# Nanobody replacements at the surface of a SprT-like domain

The target was a SprT-like domain-containing protein from Bacillota, and the sequence used may represent one domain of it. The binding site combined a helical face, bearing aromatic and charged side chains, with neighbouring loops that offered exposed backbone for hydrogen bonding.

Target sequence: MFTINGIEWNLIFVNSASPDLLRSDGTTSLAVTDWSCRSIFVSTAPKGAYLRRIIAHELCHAFCFSYDIEMPIEQEEYLAGWISLYGTDLVYLLDNIMSSLARRAV

Starting nanobody (VHH) sequence: EVQLVESGGGLVQAGGSLRLSCAASGFTSRIGLMTWYRQAPGKEREWVAAIQIDGDISYADSVKGRFTISRDNSKNTVYLQMNSLKPEDTAVYYCNVVPDDPFDPDKGYWGQGTQVTVSS

Computed backbone of the complex, before any changes:
Amino acid sequence: MFTINGIEWNLIFVNSASPDLLRSDGTTSLAVTDWSCRSIFVSTAPKGAYLRRIIAHELCHAFCFSYDIEMPIEQEEYLAGWISLYGTDLVYLLDNIMSSLARRAV
Amino acid sequence: EVQLVESGGGLVQAGGSLRLSCAASGFTSRIGLMTWYRQAPGKEREWVAAIQIDGDISYADSVKGRFTISRDNSKNTVYLQMNSLKPEDTAVYYCNVVPDDPFDPDKGYWGQGTQVTVSS
């Protein structure tokens, strides 16, 4: 359980064959963000850094729901992919730059 | 077109061994996750073993020490070596394959399954 913009969310691990992960084309997702119940459903199969990337992807969707940010779904998927790959590195680099600037401003 | 072909099932005596294969074709990206599941008659499909692109491997408690998952990236094939088989391992075994595509990461594909029957 966690909170985004005052909204409580659940992270729920399910079997990869669960209907909560089934797509309309008969394939299964590794994770699904469901606004109707404010839950992220995640397959139990992925582990470690791979799991981290999958959850980061879904957190992008949860943020968009929680802050009422609308965009075409193709665009949102691209953003989620970008965040899942580079989000941590971007924030870490930004923090390091800002720390360097603070040290220069005596 | 994506295709998954499981093979290597059959009838075997308890204590015996089988090696399952799942050959994947039609994928345009590297395979991120390969998983074996099984489904006995009248039961829900259950997770058995998984191997990730980074080499991380996991097993269900019921098969630890008896089953070994491996992959051959040059052939896009995952294997399940099943040793010390028990009648309760009788099931249809399915592979599930998810490509490693961060911008479209969630499409897992199912094979048609291969029957494993372990007689007592």

Residues were numbered sequentially along each chain, without an antibody numbering scheme. All structures and effects on binding were computed, and should be read as plausible estimates rather than measurements.

In the starting complex, CDR3 spanned the target helices and the loop around target T28, CDR1 and CDR2 met the region around target Y50, and framework residues lay against target N15 to A17. Each mutant was compared with the incumbent, the best design up to that point.

## CDR3 and CDR1 at the helical face

The first mutant carried F103→G, at a CDR3 position whose phenyl ring rested against target Y78, G81, W82 and L85. The replacement was predicted to be damaging and was discarded. No reliable bound arrangement emerged for the mutant. Glycine probably left this hydrophobic patch uncovered while also making the loop more flexible.

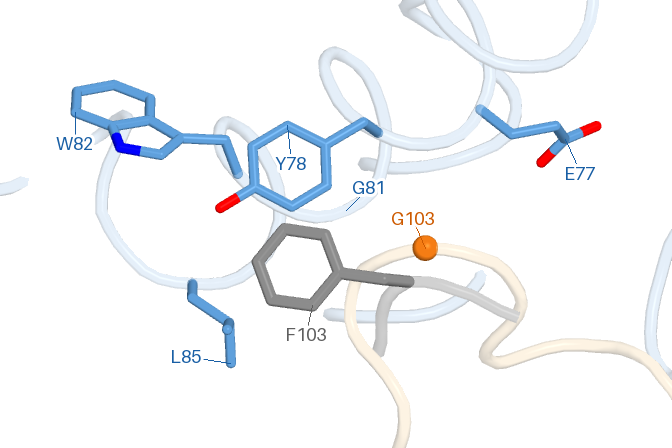
F103→G is shown with the old side chain in gray, the new residue in orange, and target E77, Y78, G81, W82 and L85 in blue. In every panel, a dashed line is a polar contact in that particular model; a bond that most other predictions lack is treated as absent in the text.

P102→Q replaced the adjacent proline, which lay against target R53 and L85. This too was predicted to be damaging, so proline stayed. The mutant could not be placed with confidence. Proline restricts the backbone as well as supplying a compact nonpolar surface, and a flexible, polar glutamine may have served neither purpose.

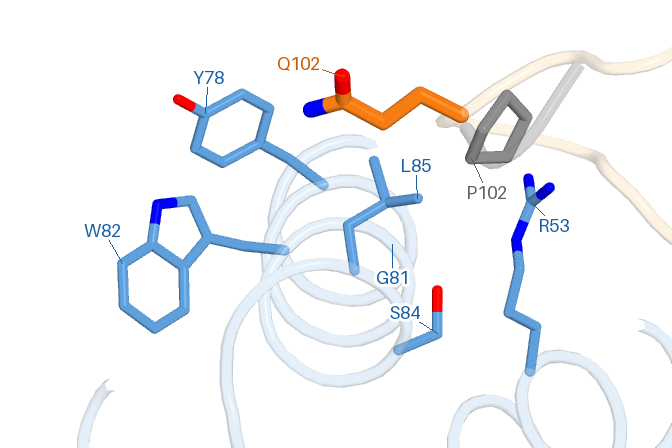
P102→Q is shown with target R53, Y78, W82 and L85.

In CDR1, G32→R altered a glycine that only grazed target Y50. The predicted effect was damaging, and the starting design remained the incumbent. With the binding geometry uncertain, one possible explanation was that a long, positive side chain was poorly suited to the vicinity of target R53.

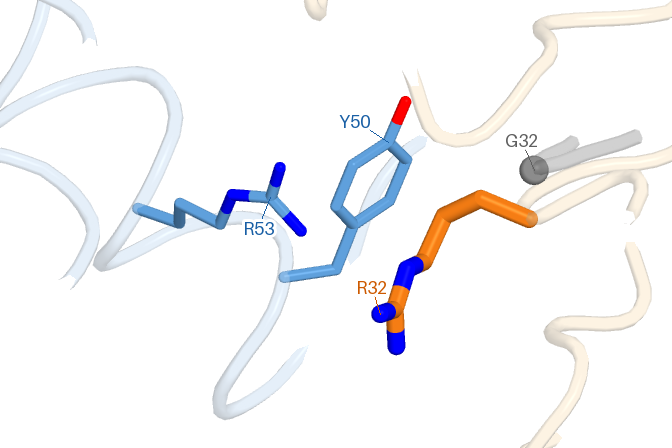
G32→R is shown with target Y50 and R53.

D104→S changed a CDR3 aspartate that had no persistent contact with the target. It was predicted to be advantageous, and the mutant became the incumbent. Serine merely brushed target H57 and E77, but contacts appeared elsewhere: binder L33 met target L30, binder K107 met target T27, and binder W110 formed a hydrogen bond to target T28. Removing a negative charge near target E77 may have let the loop settle more favourably.

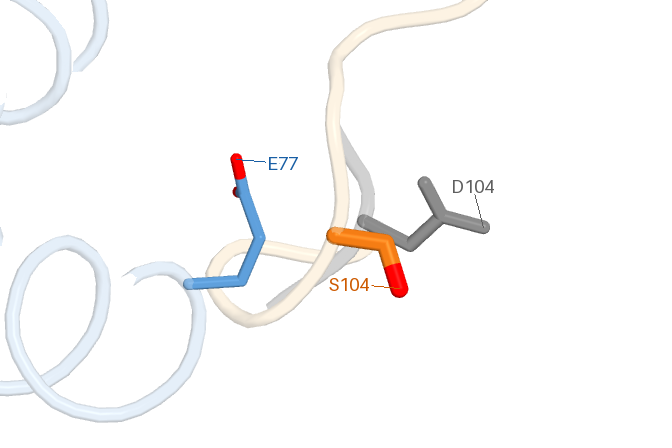
D104→S is shown with target E77.

## The surface around target L30

L33→I exchanged a CDR1 leucine, which touched target L30 and Y50, for its isomer. The replacement was predicted to be tolerated, with no clear change, and was not carried forward. Isoleucine retained both partners and also reached target A45 and P46. Either aliphatic shape apparently suited this surface, and touching more residues did not in itself improve the design.

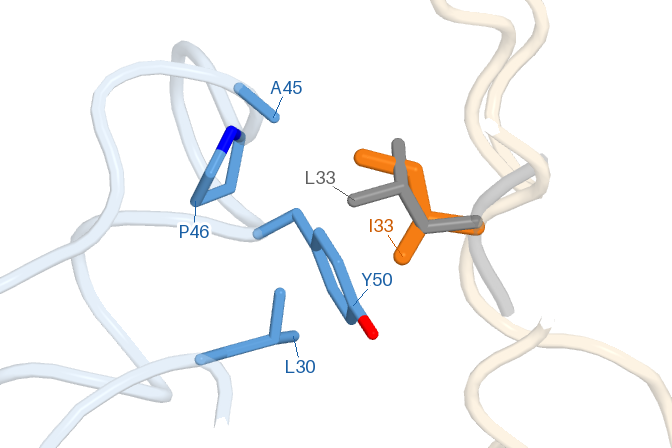
L33→I is shown with target L30, A45, P46 and Y50.

G108→V added a side chain to a CDR3 residue that shared a backbone-to-backbone hydrogen bond with target T28. Predicted to be tolerated but essentially neutral, it left the incumbent in place. Valine preserved the bond and lay along target T28, S29 and L30. However, a salt bridge from binder K107 to target D25 was lost, as was the hydrogen bond from binder W110 to target T28, so gains and losses may have cancelled.

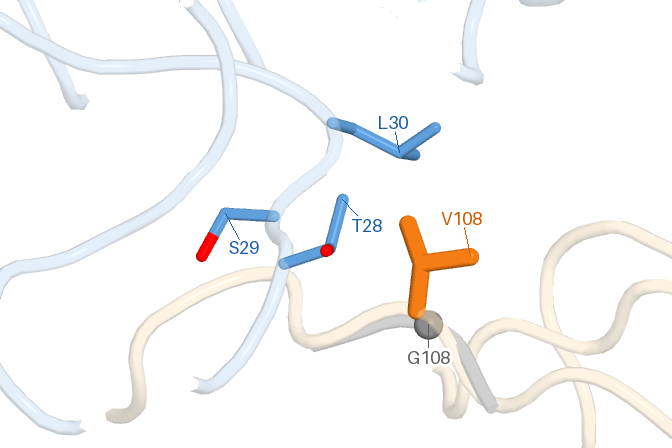
G108→V is shown with target T28, S29 and L30.

The double mutant D100→G + G108→S altered both the CDR3 aspartate that formed a salt bridge with target R53 and the glycine bonded to target T28. Together they were predicted to be damaging, and neither was kept. No dependable complex was obtained. Loss of the charge pair was a plausible cause, although neither replacement was examined alone.

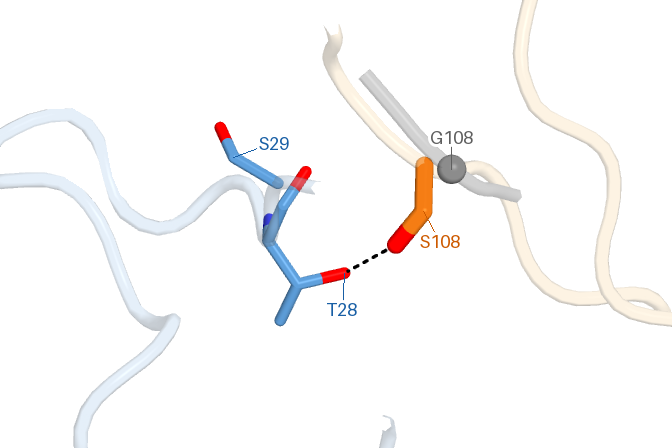
G108→S, one replacement of the pair, is shown with target T28 and S29.

L33→P returned to the leucine that contacted target L30 and Y50. It was predicted to be severely damaging, and leucine was retained. The nanobody's position on the target became uncertain. Since isoleucine had been accepted here, the likely difficulty was proline's ring, which removes the backbone amide hydrogen, constrains CDR1 and has less reach.

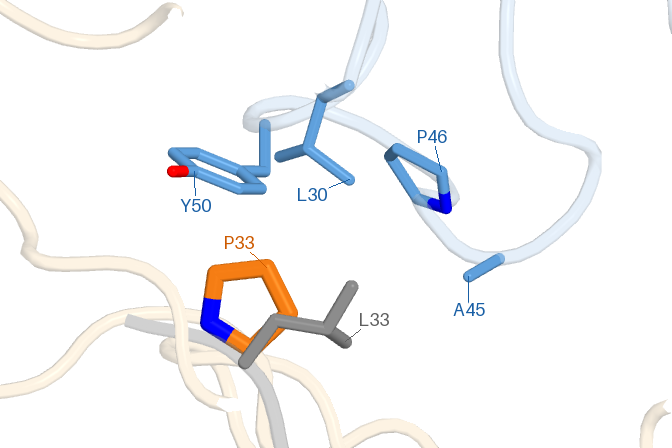
L33→P is shown with target L30, A45, P46 and Y50.

## CDR2 and the loop around target K47

S58→L replaced a CDR2 serine that made no consistent target contact. The mutant was set aside because the change was predicted to be damaging. It yielded no trustworthy binding geometry, and the contacts did not explain the result.

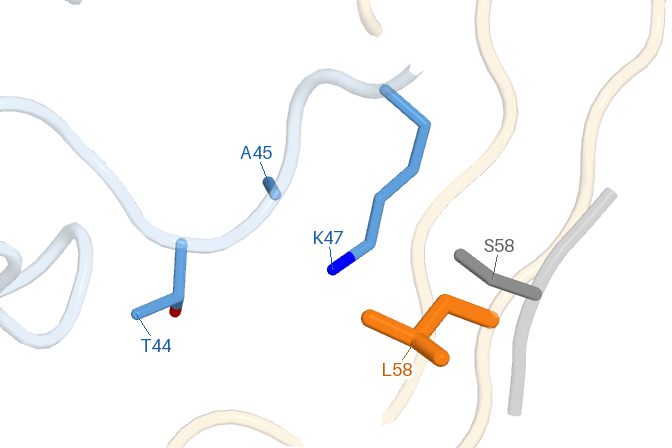
S58→L is shown with target T44, A45 and K47.

Q52→Y changed a CDR2 glutamine that lay against target P46, K47 and Y50 and formed a hydrogen bond to the backbone of that lysine. Tyrosine was predicted to be damaging and was not adopted. Its contacts could not be assigned reliably. A bulky, rigid ring probably could not reproduce the hydrogen bond of the slimmer glutamine amide.

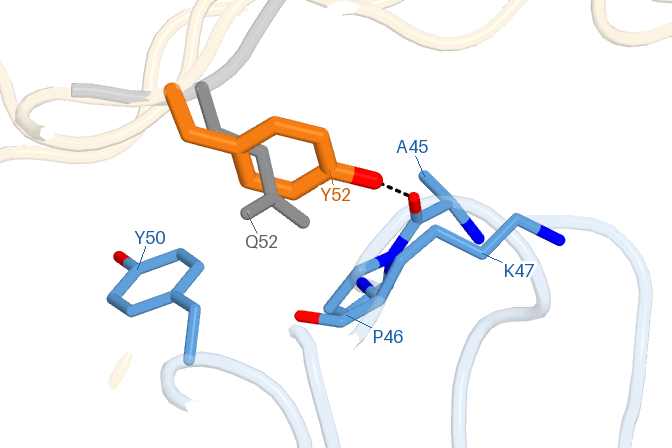
Q52→Y is shown with target A45, P46, K47 and Y50.

## The aromatic residues of the target helices

G32→H + F103→Y combined replacements at the glycine that skimmed target Y50 and the phenylalanine seated on target Y78, G81, W82 and L85. The pair was predicted to be advantageous, and both entered the incumbent. Binder H32 now rested against target Y50, while binder Y103 kept the partners of the former phenyl ring. Histidine may have supplied useful ring packing without arginine's length and fixed charge, and the tyrosine hydroxyl may have suited the edge of the patch. Their contributions could not be separated.

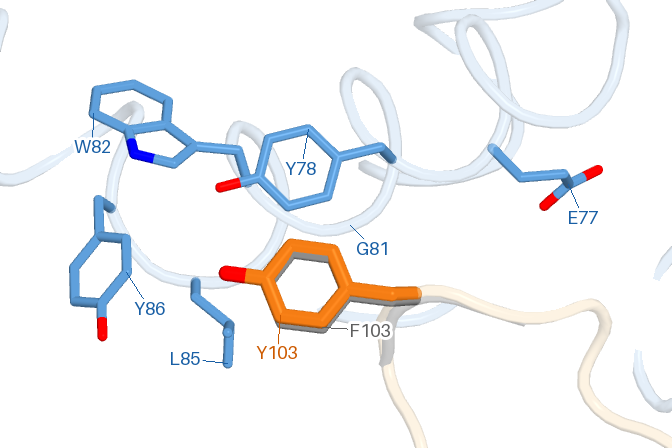
F103→Y, one replacement of the pair, is shown with target E77, Y78, G81, W82, L85 and Y86.

Y103→F + G108→L reverted the tyrosine on that same helical patch and replaced the glycine bonded to the backbone of target T28. This combination was predicted to be strongly damaging, and the incumbent stood. No well-defined complex resulted. Because phenylalanine had served in earlier incumbents, a poor fit of leucine was plausible, but the loss of the hydroxyl could also have mattered.

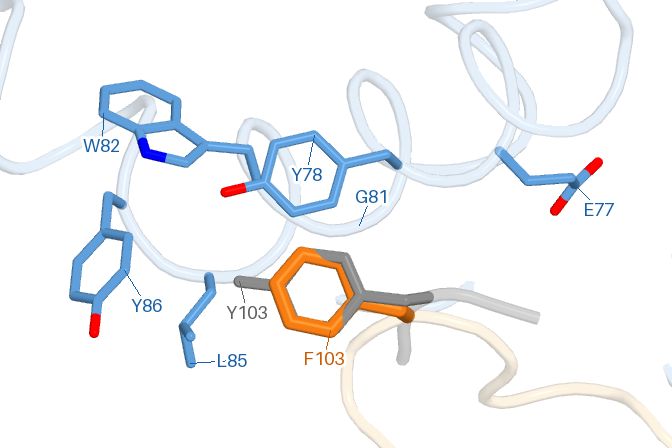
Y103→F, one replacement of the pair, is shown with target Y78, G81, W82, L85 and Y86.

## The target loop from D25 to L30 and nearby Y50

D106→S replaced a CDR3 aspartate that touched target L30 and shared a backbone-to-backbone hydrogen bond with it. Serine was predicted to be advantageous and was carried forward. It made the same contacts, so these did not account for the gain. In the starting complex the aspartate had lain close to target E58, suggesting that a small neutral residue eased charge repulsion or cost less to withdraw from water.

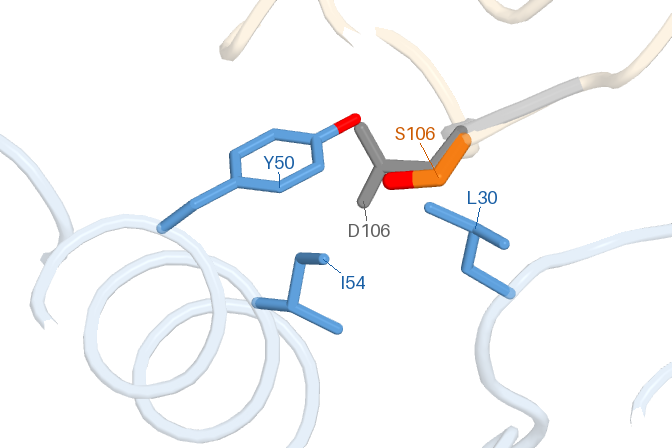
D106→S is shown with target L30, Y50 and I54.

V98→I + K107→S enlarged a CDR3 valine that contacted target L30 and shortened a lysine that lay on target T27 and formed a salt bridge with target D25. The predicted effect was highly damaging, and both original residues stayed. The mutant's binding mode was unresolved. Crowding at target L30, loss of the lysine's interactions, or both could have been responsible.

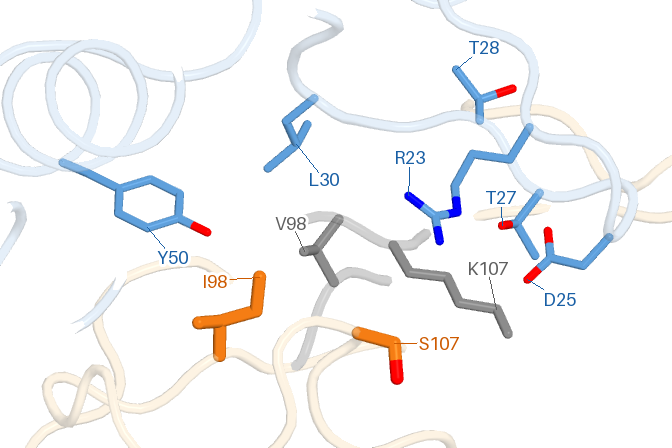
V98→I + K107→S is shown with target R23, D25, T27, T28 and L30.

G108→I again replaced the glycine whose backbone bonded to target T28. It was predicted to be strongly advantageous and gave a new incumbent. Isoleucine maintained the bond and covered target T28, S29 and L30. Binder Y37 gained a hydrogen bond to the backbone of target S16, while binder K107 lost its salt bridge with target D25.

A β-branched side chain favours an extended backbone, which may have supported pairing with the target loop while burying more surface. Valine had reached the same residues without a net gain, so the extra carbon or the intervening replacements may have made the difference. Leucine, which branches farther from the backbone, had appeared only in a damaging pair.

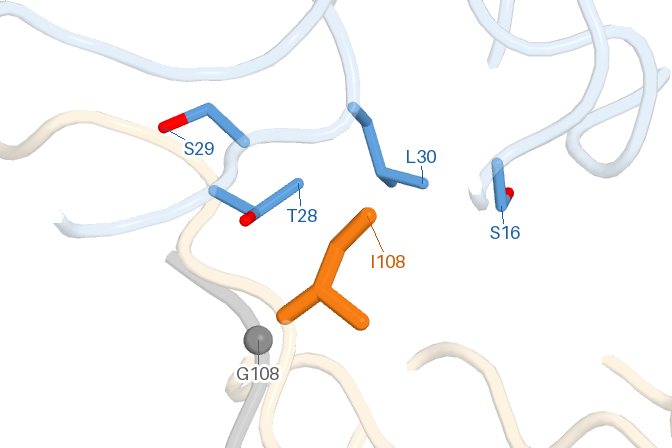
G108→I is shown with target S16, T28, S29 and L30.

H32→P replaced the CDR1 histidine resting on target Y50. Proline was predicted to be severely damaging, and histidine was kept. The new residue still touched target Y50, and binder L33 even gained a contact with target P46, so the contacts offered no explanation. Proline may have strained CDR1 or been a poor substitute for a flat aromatic ring.

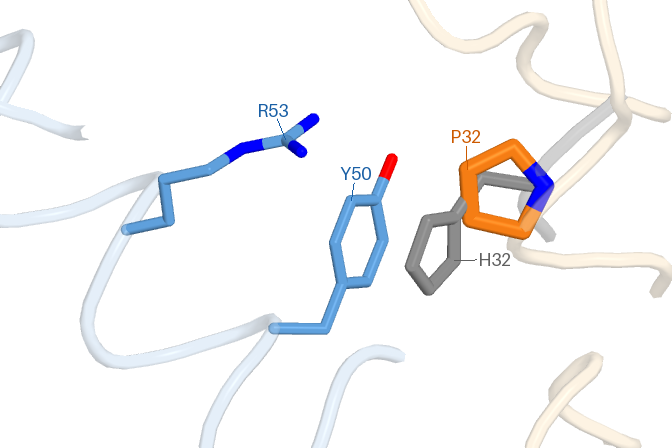
H32→P is shown with target Y50 and R53.

S106→T added a methyl group to the serine that touched target L30 and paired with its backbone. The replacement was predicted to be damaging and was rejected. Threonine preserved both interactions and added a hydrogen bond to the backbone of target L30. Its branched shape may have imposed a steric or conformational cost that outweighed this bond, although the contacts revealed none.

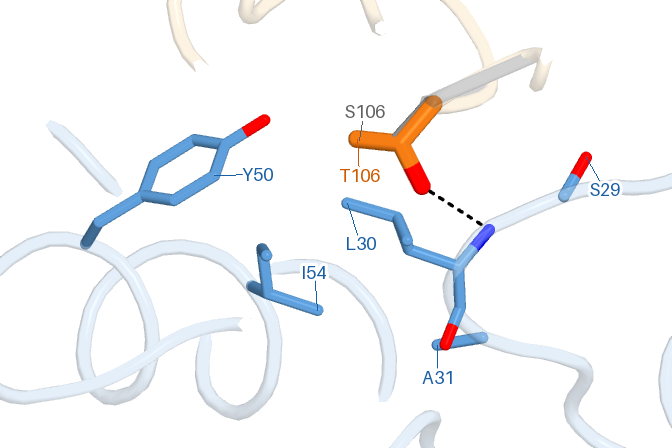
S106→T is shown with target S29, L30, A31, Y50 and I54.

## The interface as a whole

The best design carried G32→H + F103→Y + D104→S + D106→S + G108→I. Together, these replacements were predicted to be strongly advantageous relative to the starting nanobody, and the interface was modelled with confidence.

Final nanobody sequence: EVQLVESGGGLVQAGGSLRLSCAASGFTSRIHLMTWYRQAPGKEREWVAAIQIDGDISYADSVKGRFTISRDNSKNTVYLQMNSLKPEDTAVYYCNVVPDDPYSPSKIYWGQGTQVTVSS

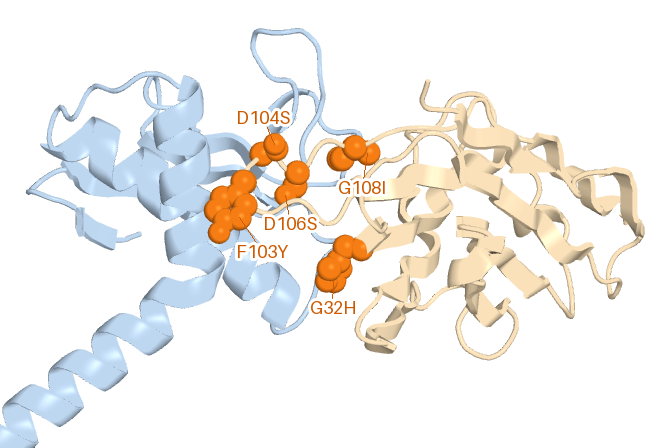
The final complex is shown with the target in pale blue, the nanobody in pale orange, and the side chains that differ from the start as orange spheres.

On the helical face, the predictions favoured an aromatic residue at binder position 103 over target Y78, G81, W82 and L85, with proline beside it at 102. Binder D100 kept its salt bridge with target R53, although its importance was not isolated. Small, neutral serine was preferred to aspartate at binder positions 104 and 106, and also to threonine at 106.

Along the target loop, the favoured design paired the backbones of binder S106 and I108 with target L30 and T28, respectively. Isoleucine at 108 gave the largest predicted gain, joining binder V98 and an aliphatic residue at 33 around target L30. Binder H32, adopted together with Y103, lay against target Y50, binder Q52 bonded to the backbone of target K47, and the unaltered framework residues Y37, R45 and W110 held target N15 to A17.

The predictions disfavoured proline at binder positions 32 and 33, arginine at 32, tyrosine at 52, leucine at 58, and removal of the rings at 102 and 103. The paired replacements involving binder D100, V98 and K107, or leucine at 108, also called for caution. Overall, they favoured a binder that preserved its backbone hydrogen bonds, covered the nonpolar patches with closely fitting side chains, and carried no unpaired negative charge at positions 104 and 106.